The target is a RanBP2-type domain-containing protein from Marinagarivorans.

Target sequence: MKLVYSHQNAILVENAKSLLLSEGIDVQLRNEHLAAGAGDLAPMDCWLELWVVNEKDFERADGLIQALTSEEKLEDWVCPNCREKNYPSFKLCWNCQHKVA

Starting binder sequence: PVEKIIRMLKGKSEKEVLYIFHIIIRQIIKKHAEEFIDALKKYAKETKMEKVAIVIIEELKEILQ

A model of the two together, with the target as the first chain:
């Protein structure tokens, strides 16, 4: 097995797992028990690891992960109605639902 | 899957939920978009995060288009 992705936010690792499985790549999570049960570890240091089971799939898996993480060039926007800051992925303001085109 | 991701949102703040979906929403395929919409409606009702759910659901509907 070969490590392909790790992140402090477990939801991002679960999303990456779902992506690789949808592409037919066998994967395993590691450290999930440490994140869930270790009361003496700092929460910010609980890193889930995503491992490719078949090493022949590693390069394809790595390419998919790189594409997953590479598109963050858009800027946050400020809602003209309520002045809240919004991520560029959303067209509605999260606070007041003002729509920007 | 969708259910596992929704369960992991429990206890997260509105800002944390927005951040997570900001990262993943472009990778959600049409097959899962309908499942996410249904699950988010239920999650918002149970957690009173309807403002956040509305924004995420509207982007998911565009994926279905």
């Amino acid at each position: 097995m070969k490590l392909v992705y790790s992140h402090q936010n477990a939801i991002l690792v679960e999303n990456a797992k779902s992506l690789l499985l949808s592409e037919g790549i066998d994967v395993q999570l590691r450290n999930e028990h440490l994140a869930a049960g270790a009361g003496d570890l700092a929460p910010m240091d609980c890193w889930l690891e995503l491992w490719v089971v078949n090493e022949k799939d590693f390069e394809r898996a790595d390419g998919l992960i790189q594409a997953l993480t590479s598109e963050e060039k858009l800027e946050d926007w400020v809602c003209p109605n309520c002045r809240e800051k919004n991520y560029p992925s959303f067209k509605l303001c999260w606070n007041c639902q003002h729509k920007v085109a | 899957p969708v259910e596992k991701i929704i369960r992991m949102l429990k206890g997260k703040s509105e800002k944390e939920v927005l951040y997570i979906f900001h990262i993943i929403i472009r990778q959600i395929i049409k097959k899962h978009a309908e499942e996410f919409i249904d699950a988010l409606k239920k999650y918002a009702k149970e957690t009173k995060m309807e403002k956040v759910a509305i924004v995420i659901i509207e982007e998911l509907k565009e994926i279905l288009q």

All structures and binding outcomes here are computed predictions, not measurements.

The starting binder, the first baseline, has no reliable placement on the target, so its contacts are unknown. Any binding penalty from Leu18→Ile, Tyr19→Trp and Phe21→Leu, all in its helix 2?

Prediction: Yes, a penalty, so the baseline stays. The variant also lacks a reliable placement, leaving no contacts to explain why reshaping these hydrophobic side chains hurts.

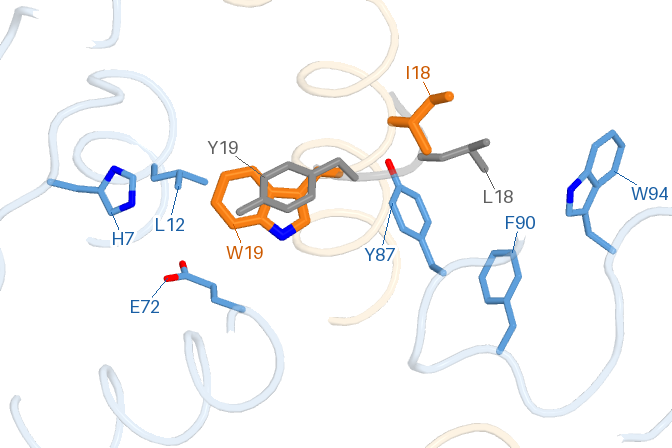
Tyr19→Trp and Leu18→Ile, with old side chains in gray, new ones in orange, and target residues including Tyr87, Phe90 and Trp94 in blue. These views use one predicted model apiece and draw its polar contacts as dashes; a bond that most other predictions lack is treated as absent in the text.

How would Ile5→Arg in helix 1 and Leu18→Ile in helix 2, neither at a site with known contacts, change the binder's engagement with the target?

Prediction: They weaken engagement and are dropped. One mutation adds a charge and the other moves a side-chain branch, but with the binding position still uncertain, the cause is unclear.

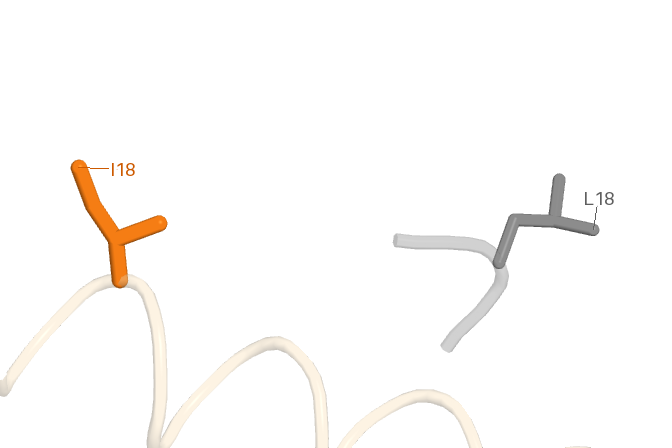
Leu18→Ile, with no target residue near enough to be drawn.

Binder Pro1, at the chain's start, and His22, in helix 2, also have no established partners. Could you kindly advise me whether Pro1→Ser with His22→Ser weakens or strengthens the grip?

Prediction: Strengthens it, and this variant becomes the baseline. Binder Ser22 rests against target Tyr87 and makes a backbone hydrogen bond to target Ser89, while binder Ser1 only grazes target Ser18. A smaller residue at position 22 may let helix 2 approach closely, though neither mutation is tested alone.

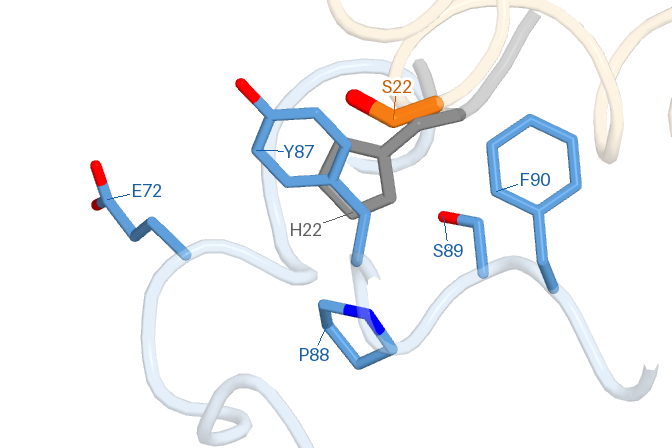
His22→Ser with target Tyr87, Pro88, Ser89 and Phe90.

Binder Glu14 in helix 2 brushes target Trp94. Binder Glu59 in helix 4 lies against target Phe90 and Lys91 and hydrogen-bonds to the latter's backbone. I hope you don't mind my asking, but do Glu14→Pro and Glu59→Ala reduce the binder's hold?

Prediction: Yes, the hold is greatly reduced, and the baseline stands. The variant has no dependable binding position. Alanine cannot make glutamate's side-chain hydrogen bond, and proline may also disturb helix 2.

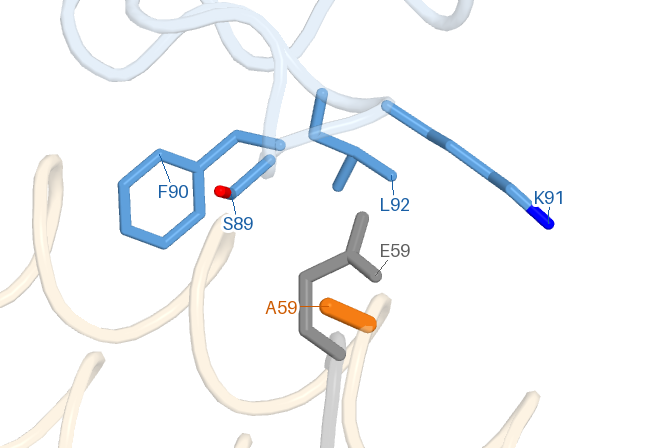
Glu59→Ala with target Ser89, Phe90, Lys91 and Leu92.

Binder His32 in helix 3 lightly touches target Ser18, while binder Glu59 holds target Phe90 and Lys91. Weaker or stronger: the binder with His32→Leu and Glu59→Ala?

Prediction: Much weaker, with no clear placement, so the pair is discarded. A second loss involving Glu59→Ala suggests that the bond to the target backbone matters; the leucine's own effect cannot be separated.

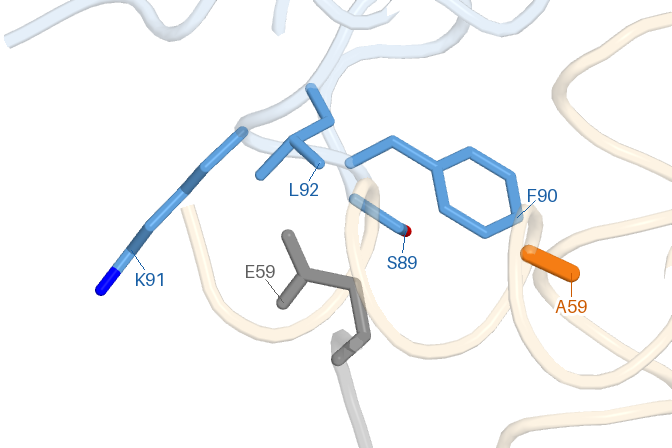
Glu59→Ala beside the target stretch from Ser89 to Leu92.

Binder Tyr43 in helix 3 has no consistent target contact, and Val55 in helix 4 sits against target Leu92 and Trp94. Will Tyr43→Phe and Val55→Ala let the binder engage more strongly?

Prediction: No, far less strongly, and the baseline is unchanged. The binder's position becomes uncertain. Alanine offers less nonpolar surface, and losing the tyrosine hydroxyl might affect the binder's own fold, but the contacts do not settle the cause.

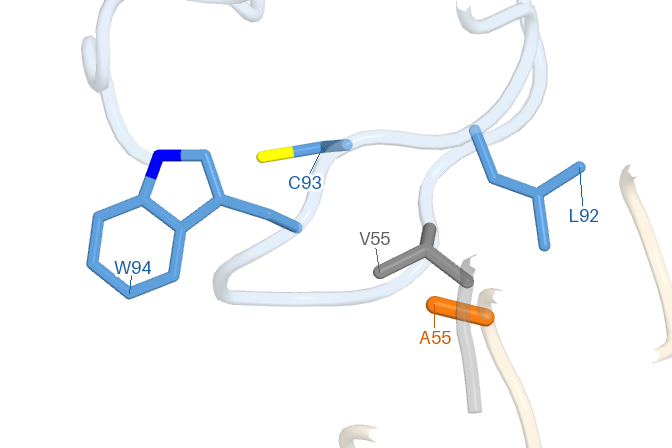
Val55→Ala with target Leu92, Cys93 and Trp94.

The binder's terminal Ser1 grazes target Ser18, and its Glu58 in helix 4 leans on target Leu92. Any binding penalty from Ser1→Thr and Glu58→Asn?

Prediction: Yes, a large penalty, and neither is kept. No trustworthy arrangement emerges. Asparagine is shorter than glutamate and may fail to reach the target leucine, although the threonine could also contribute.

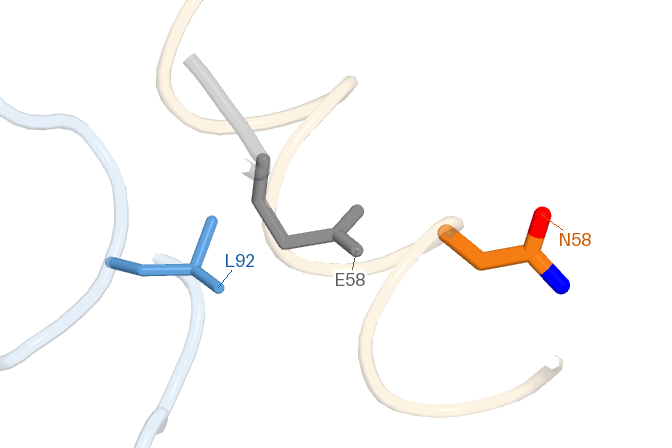
Glu58→Asn with target Leu92.

Binder Arg26 in helix 2 hydrogen-bonds to the backbone of target Ser89, close to the like charge of target Lys91. Binder Glu58 meets target Leu92, and binder Glu59 holds target Phe90 and Lys91. How would Arg26→Asp, Glu58→Ala and Glu59→Asp change engagement?

Prediction: They weaken it sharply and are set aside. The variant cannot be placed with confidence. All three side chains shorten, so lost reach probably outweighs any relief of charge repulsion.

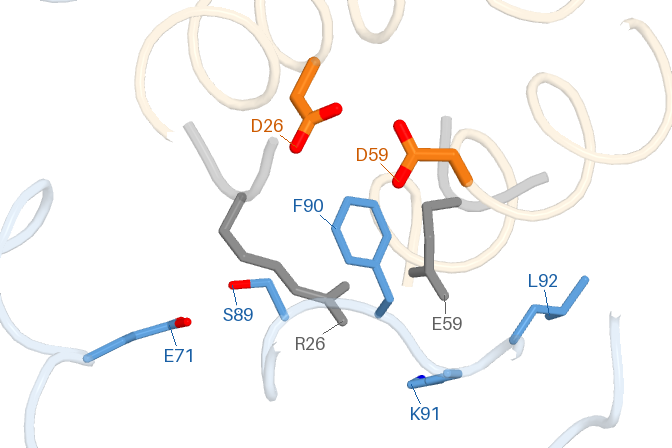
Glu59→Asp and Arg26→Asp with target Glu71, Ser89, Phe90, Lys91 and Leu92.

In binder helix 2, Leu18 nestles against target Tyr87, Phe90 and Trp94, and Ile20 against target Ile11. Binder Glu59 bonds to the backbone of target Lys91. Could you advise me whether Leu18→Phe, Ile20→Leu and Glu59→Lys weaken or strengthen the grip?

Prediction: They weaken it greatly, so the baseline remains. There is no convincing binding position. Lysine cannot accept a hydrogen bond as glutamate does and may repel target Lys91, while phenylalanine could crowd the aromatic patch.

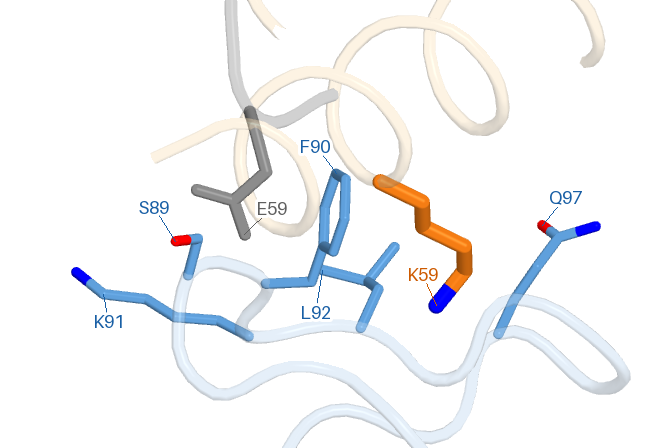
Glu59→Lys with target Phe90, Lys91, Leu92 and Gln97.

Binder Ile25 in helix 2 skims target Ser89 and Phe90, and binder Glu58 rests on target Leu92. May I ask whether Ile25→Asp and Glu58→Asp reduce the hold?

Prediction: Yes, severely, and both are rejected. The placement is no longer reliable. A charge beside the target's phenylalanine ring is probably costly to bury, and position 58 again loses reach.

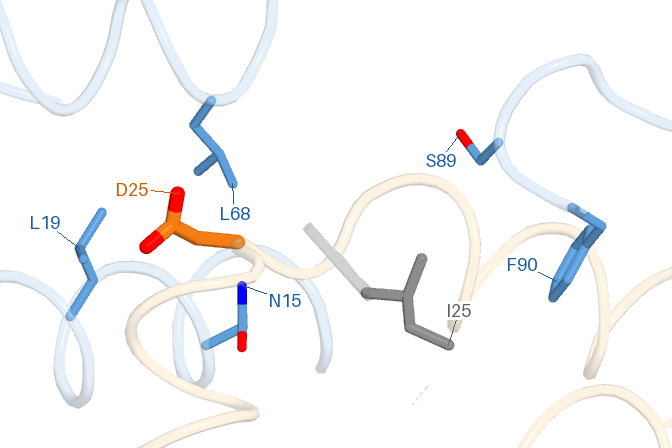
Ile25→Asp with target Leu19, Leu68, Ser89 and Phe90.

Binder Glu14 just reaches target Trp94, while binder Val55 contacts target Leu92 and Trp94. Weaker or stronger: the binder with Glu14→Val and Val55→Phe?

Prediction: Far weaker, and the baseline holds. The variant has no well-defined seat on the target. Phenylalanine may be too bulky for the space valine fills, though the mutation at position 14 could share the blame.

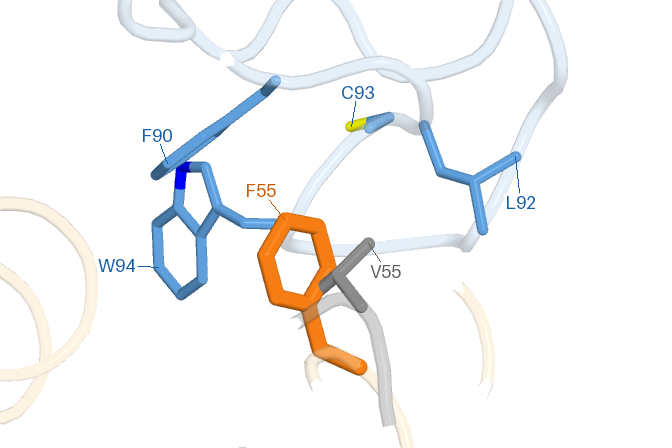
Val55→Phe with target Phe90, Leu92, Cys93 and Trp94.

In binder helix 4, Ile54 touches target Gln97 and Ile56 touches target Phe90. Will Ile54→Leu and Ile56→Val let the binder engage more strongly?

Prediction: No, less strongly, and neither carries forward. Even these conservative mutations leave the placement in doubt, suggesting that side-chain shape matters here as well as hydrophobicity.

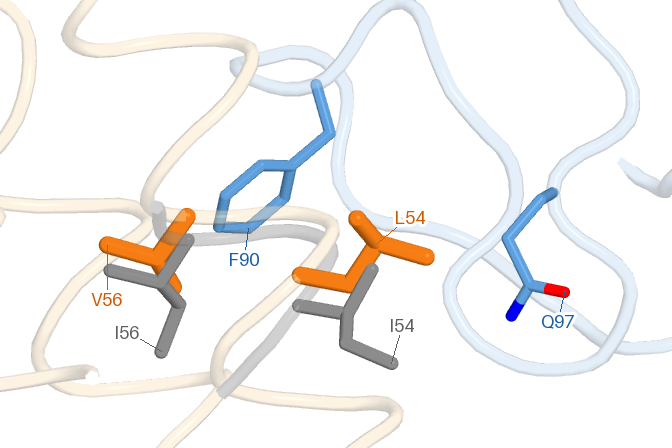
Ile54→Leu and Ile56→Val with target Phe90 and Gln97.

Binder Ile24 in helix 2 lies against target Asn15, and binder Glu58 against target Leu92. Any binding penalty from Ile24→Gln and Glu58→Ile?

Prediction: Yes, a heavy one, so the baseline stays. The complex has no dependable arrangement. Polar glutamine may pack less well than isoleucine at position 24, and a branched residue may substitute poorly for the flexible glutamate at 58.

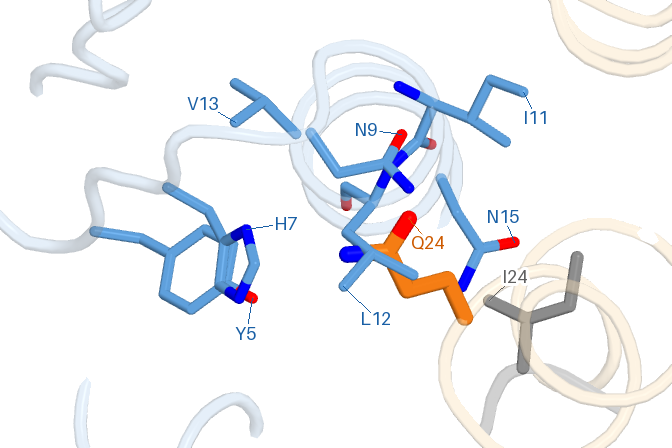
Ile24→Gln with target Ile11, Leu12, Val13 and Asn15.

In the binder loop after helix 2, Gln27 contacts target Leu68 and Ile29 grazes target Ser22. How would Gln27→Asn and Ile29→Asn change engagement?

Prediction: They strengthen it greatly, giving a new baseline. Binder Asn27 hydrogen-bonds to the backbone of target Leu64 and rests on target Ala67 and Leu68. Binder Asn29 hydrogen-bonds to target Ser22 and Glu23. Short amides appear to suit these polar groups on the target's helices.

Nearby, binder Ile23 gains contact with target Leu68, and binder Ile25 settles onto target Ser89 and Phe90. In exchange, binder Leu18, Ile54 and Val55 lose target Tyr87, Gln97 and Leu92, respectively.

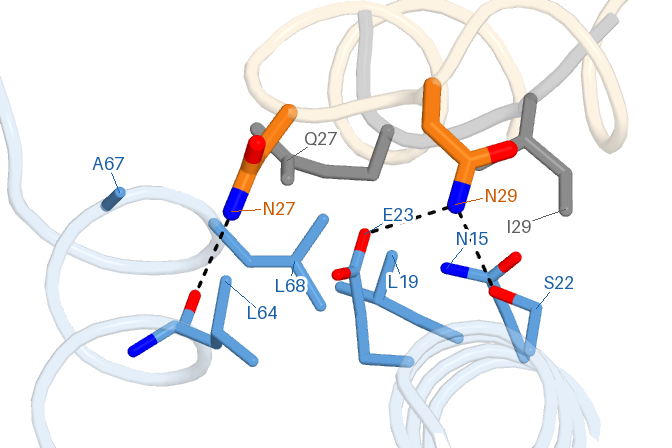
Gln27→Asn and Ile29→Asn with target Ser22, Glu23, Leu64, Ala67 and Leu68.

Binder Ile25 now contacts target Ser89 and Phe90, and binder Val55 meets target Trp94 and Gln97. Binder His32 lies against target Ser18 and Leu19, hydrogen-bonding to the serine. Could you kindly advise me whether Ile25→Leu, His32→Leu and Val55→Ala weaken or strengthen the grip?

Prediction: They strengthen it greatly, and all three enter the baseline. Binder Leu32 gives up the hydrogen bond but spans target Ser18, Leu19 and Ser22. Binder Leu25 keeps target Phe90, and binder Ala55 keeps target Trp94. Binder Glu58 and Glu62 pick up target Gln97 and Leu92, respectively, while binder Leu9 loses its packing with target Ile11 and binder Lys51 its bond to the backbone of target Asn95.

Leucine at 32 may fit the target helix better, but no mutation can be credited alone. His32→Leu and Val55→Ala each appear in an earlier losing variant, so their companions or the remodelled loop probably matter.

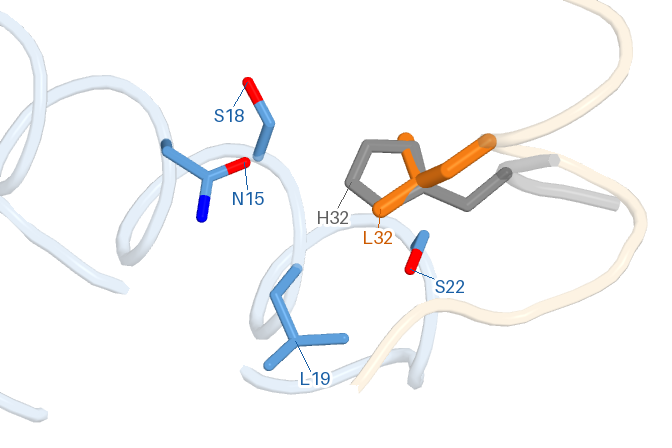
His32→Leu with target Asn15, Ser18, Leu19 and Ser22.

Binder Ile5 touches target Glu14 and Asn15, and binder Leu18 touches target Phe90 and Trp94. Binder Arg26 lies along target Leu68 and bonds to the backbone of target Ser70. I hope you don't mind my asking, but do Ile5→Asn, Leu18→Tyr and Arg26→Met reduce the hold?

Prediction: Yes, greatly, and the baseline is retained. Binder Asn5 contacts target Ile11 and Glu14. Binder Tyr18 keeps leucine's partners and adds hydrogen bonds to target Asn86 and the Tyr87 backbone. Binder Met26, however, shifts to target Ser89 without a hydrogen bond, binder Ile23 loses target Leu68, and binder Glu59 and Glu62 lose their packing against target Leu92. These losses seem to outweigh the tyrosine's new bonds.

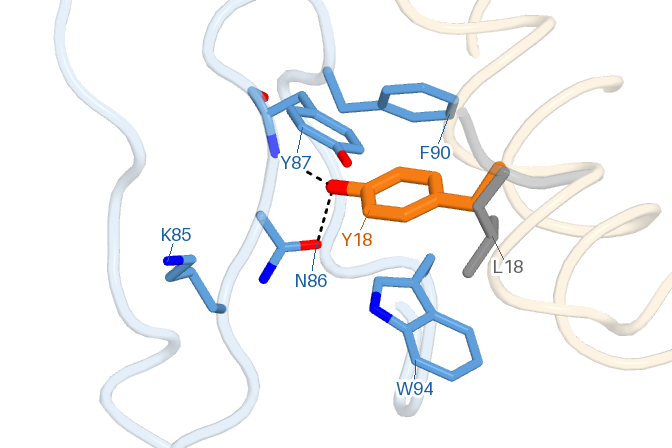
Leu18→Tyr with target Asn86, Tyr87, Phe90 and Trp94.

Binder Leu9 in helix 1 brushes target Ile11, binder Leu25 meets target Phe90, and binder Leu32 covers target Ser18, Leu19 and Ser22. Weaker or stronger: the binder with Leu9→Met, Leu25→Val and Leu32→Gly?

Prediction: Much weaker, so none is kept. Binder Met9 settles on target Ile11 and binder Val25 on target Ser89 and Phe90, but Gly32 makes no lasting contact. Binder Asn27 and Asn29 lose their bonds to target Leu64 and Ser22. Glycine removes a packing surface and may loosen helix 3 and the adjoining loop.

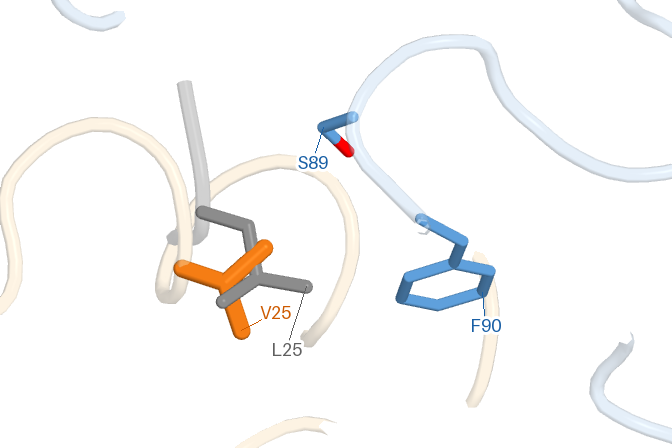
Leu25→Val with target Ser89 and Phe90.

Binder Lys4 in helix 1 forms a salt bridge with target Glu14, and binder Leu32 rests on target Ser18, Leu19 and Ser22. Will Lys4→Glu and Leu32→Pro let the binder engage more strongly?

Prediction: No, far less strongly, and the baseline stands. Binder Glu4 still touches target Glu14, but like charges replace the salt bridge. Binder Pro32 has no stable contact, and binder Asn27 loses its hold on target Leu64 and Ala67. Both repulsion and a proline-distorted helix could contribute.

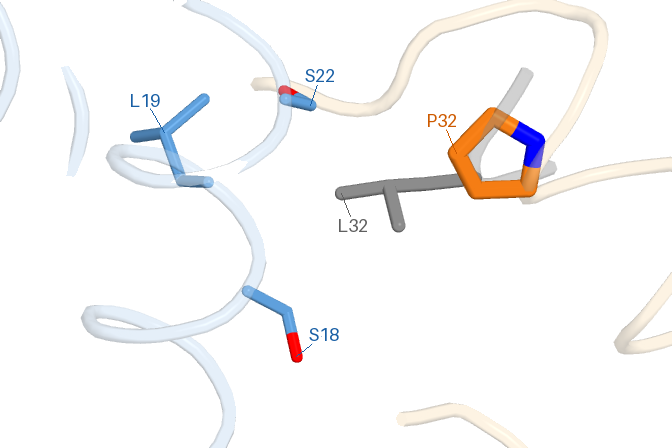
Leu32→Pro with target Ser18, Leu19 and Ser22.

Binder Leu32 spans target Ser18, Leu19 and Ser22, and binder Glu58 touches target Gln97. Any binding penalty from Leu32→Tyr and Glu58→Lys?

Prediction: Yes, a large penalty, and both are dropped. Binder Tyr32 lies on target Glu14, Asn15 and Ser18, while binder Lys58 contacts target Leu92 and Gln97. Despite added packing around target Asn9, Ile11 and Leu12, binder Ile5 loses target Glu14 and Asn15, and binder Ile23 loses target Leu68. The larger ring may displace helix 1, though the charge reversal could also matter.

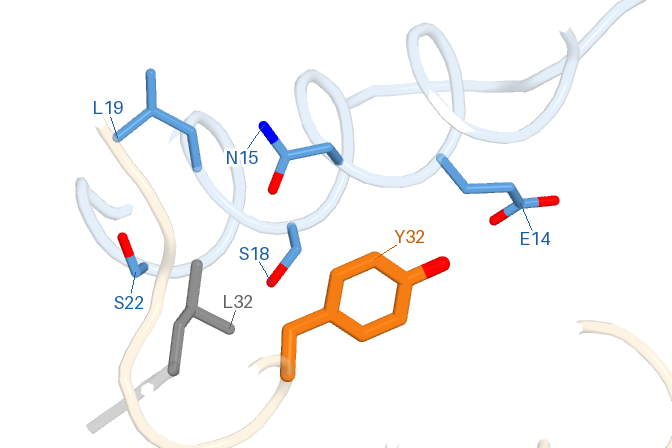
Leu32→Tyr with target Glu14, Asn15, Ser18, Leu19 and Ser22.

The best design carries Pro1→Ser, His22→Ser, Ile25→Leu, Gln27→Asn, Ile29→Asn, His32→Leu and Val55→Ala. It has a confidently modelled interface and is predicted to bind far better than the start.

Final binder sequence: SVEKIIRMLKGKSEKEVLYIFSIILRNINKKLAEEFIDALKKYAKETKMEKVAIAIIEELKEILQ

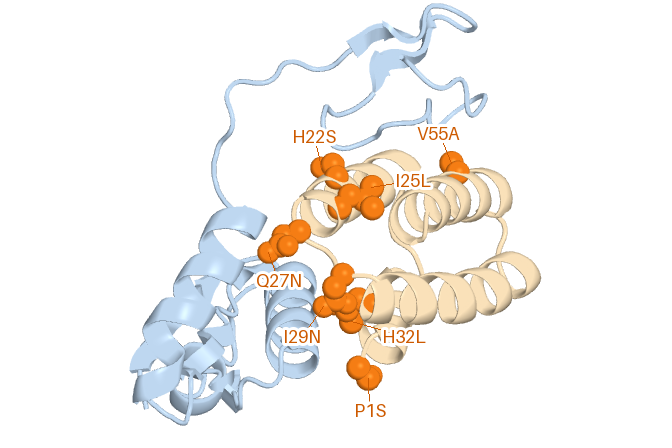
The whole final complex, with the target in pale blue, the binder in pale orange, and side chains that differ from the start as orange spheres.

What does this target want from a binder?

Against the target's aromatic Tyr87, Phe90 and Trp94, the predictions favor leucines at binder positions 18 and 25, with small residues at 22 and 55. Helix 4 does best with its glutamates intact: Glu58 against target Gln97, Glu59 bonded to the backbone of target Lys91 and Leu92, and Glu62 paired with target Lys99.

Along the target's helices, they favor short hydrogen-bonding amides at binder positions 27 and 29, leucine at 32, hydrophobic side chains at 5, 8, 20, 23 and 24, and a positive charge at 4 facing target Glu14.

Because every variant combines mutations, these preferences are inferences. With that caution, the predictions argue against shortening or reversing the charge of binder Glu58 and Glu59, replacing binder Arg26, placing acids at 4 or 25, putting aromatic rings at 18, 32 or 55, and using glycine or proline at 32.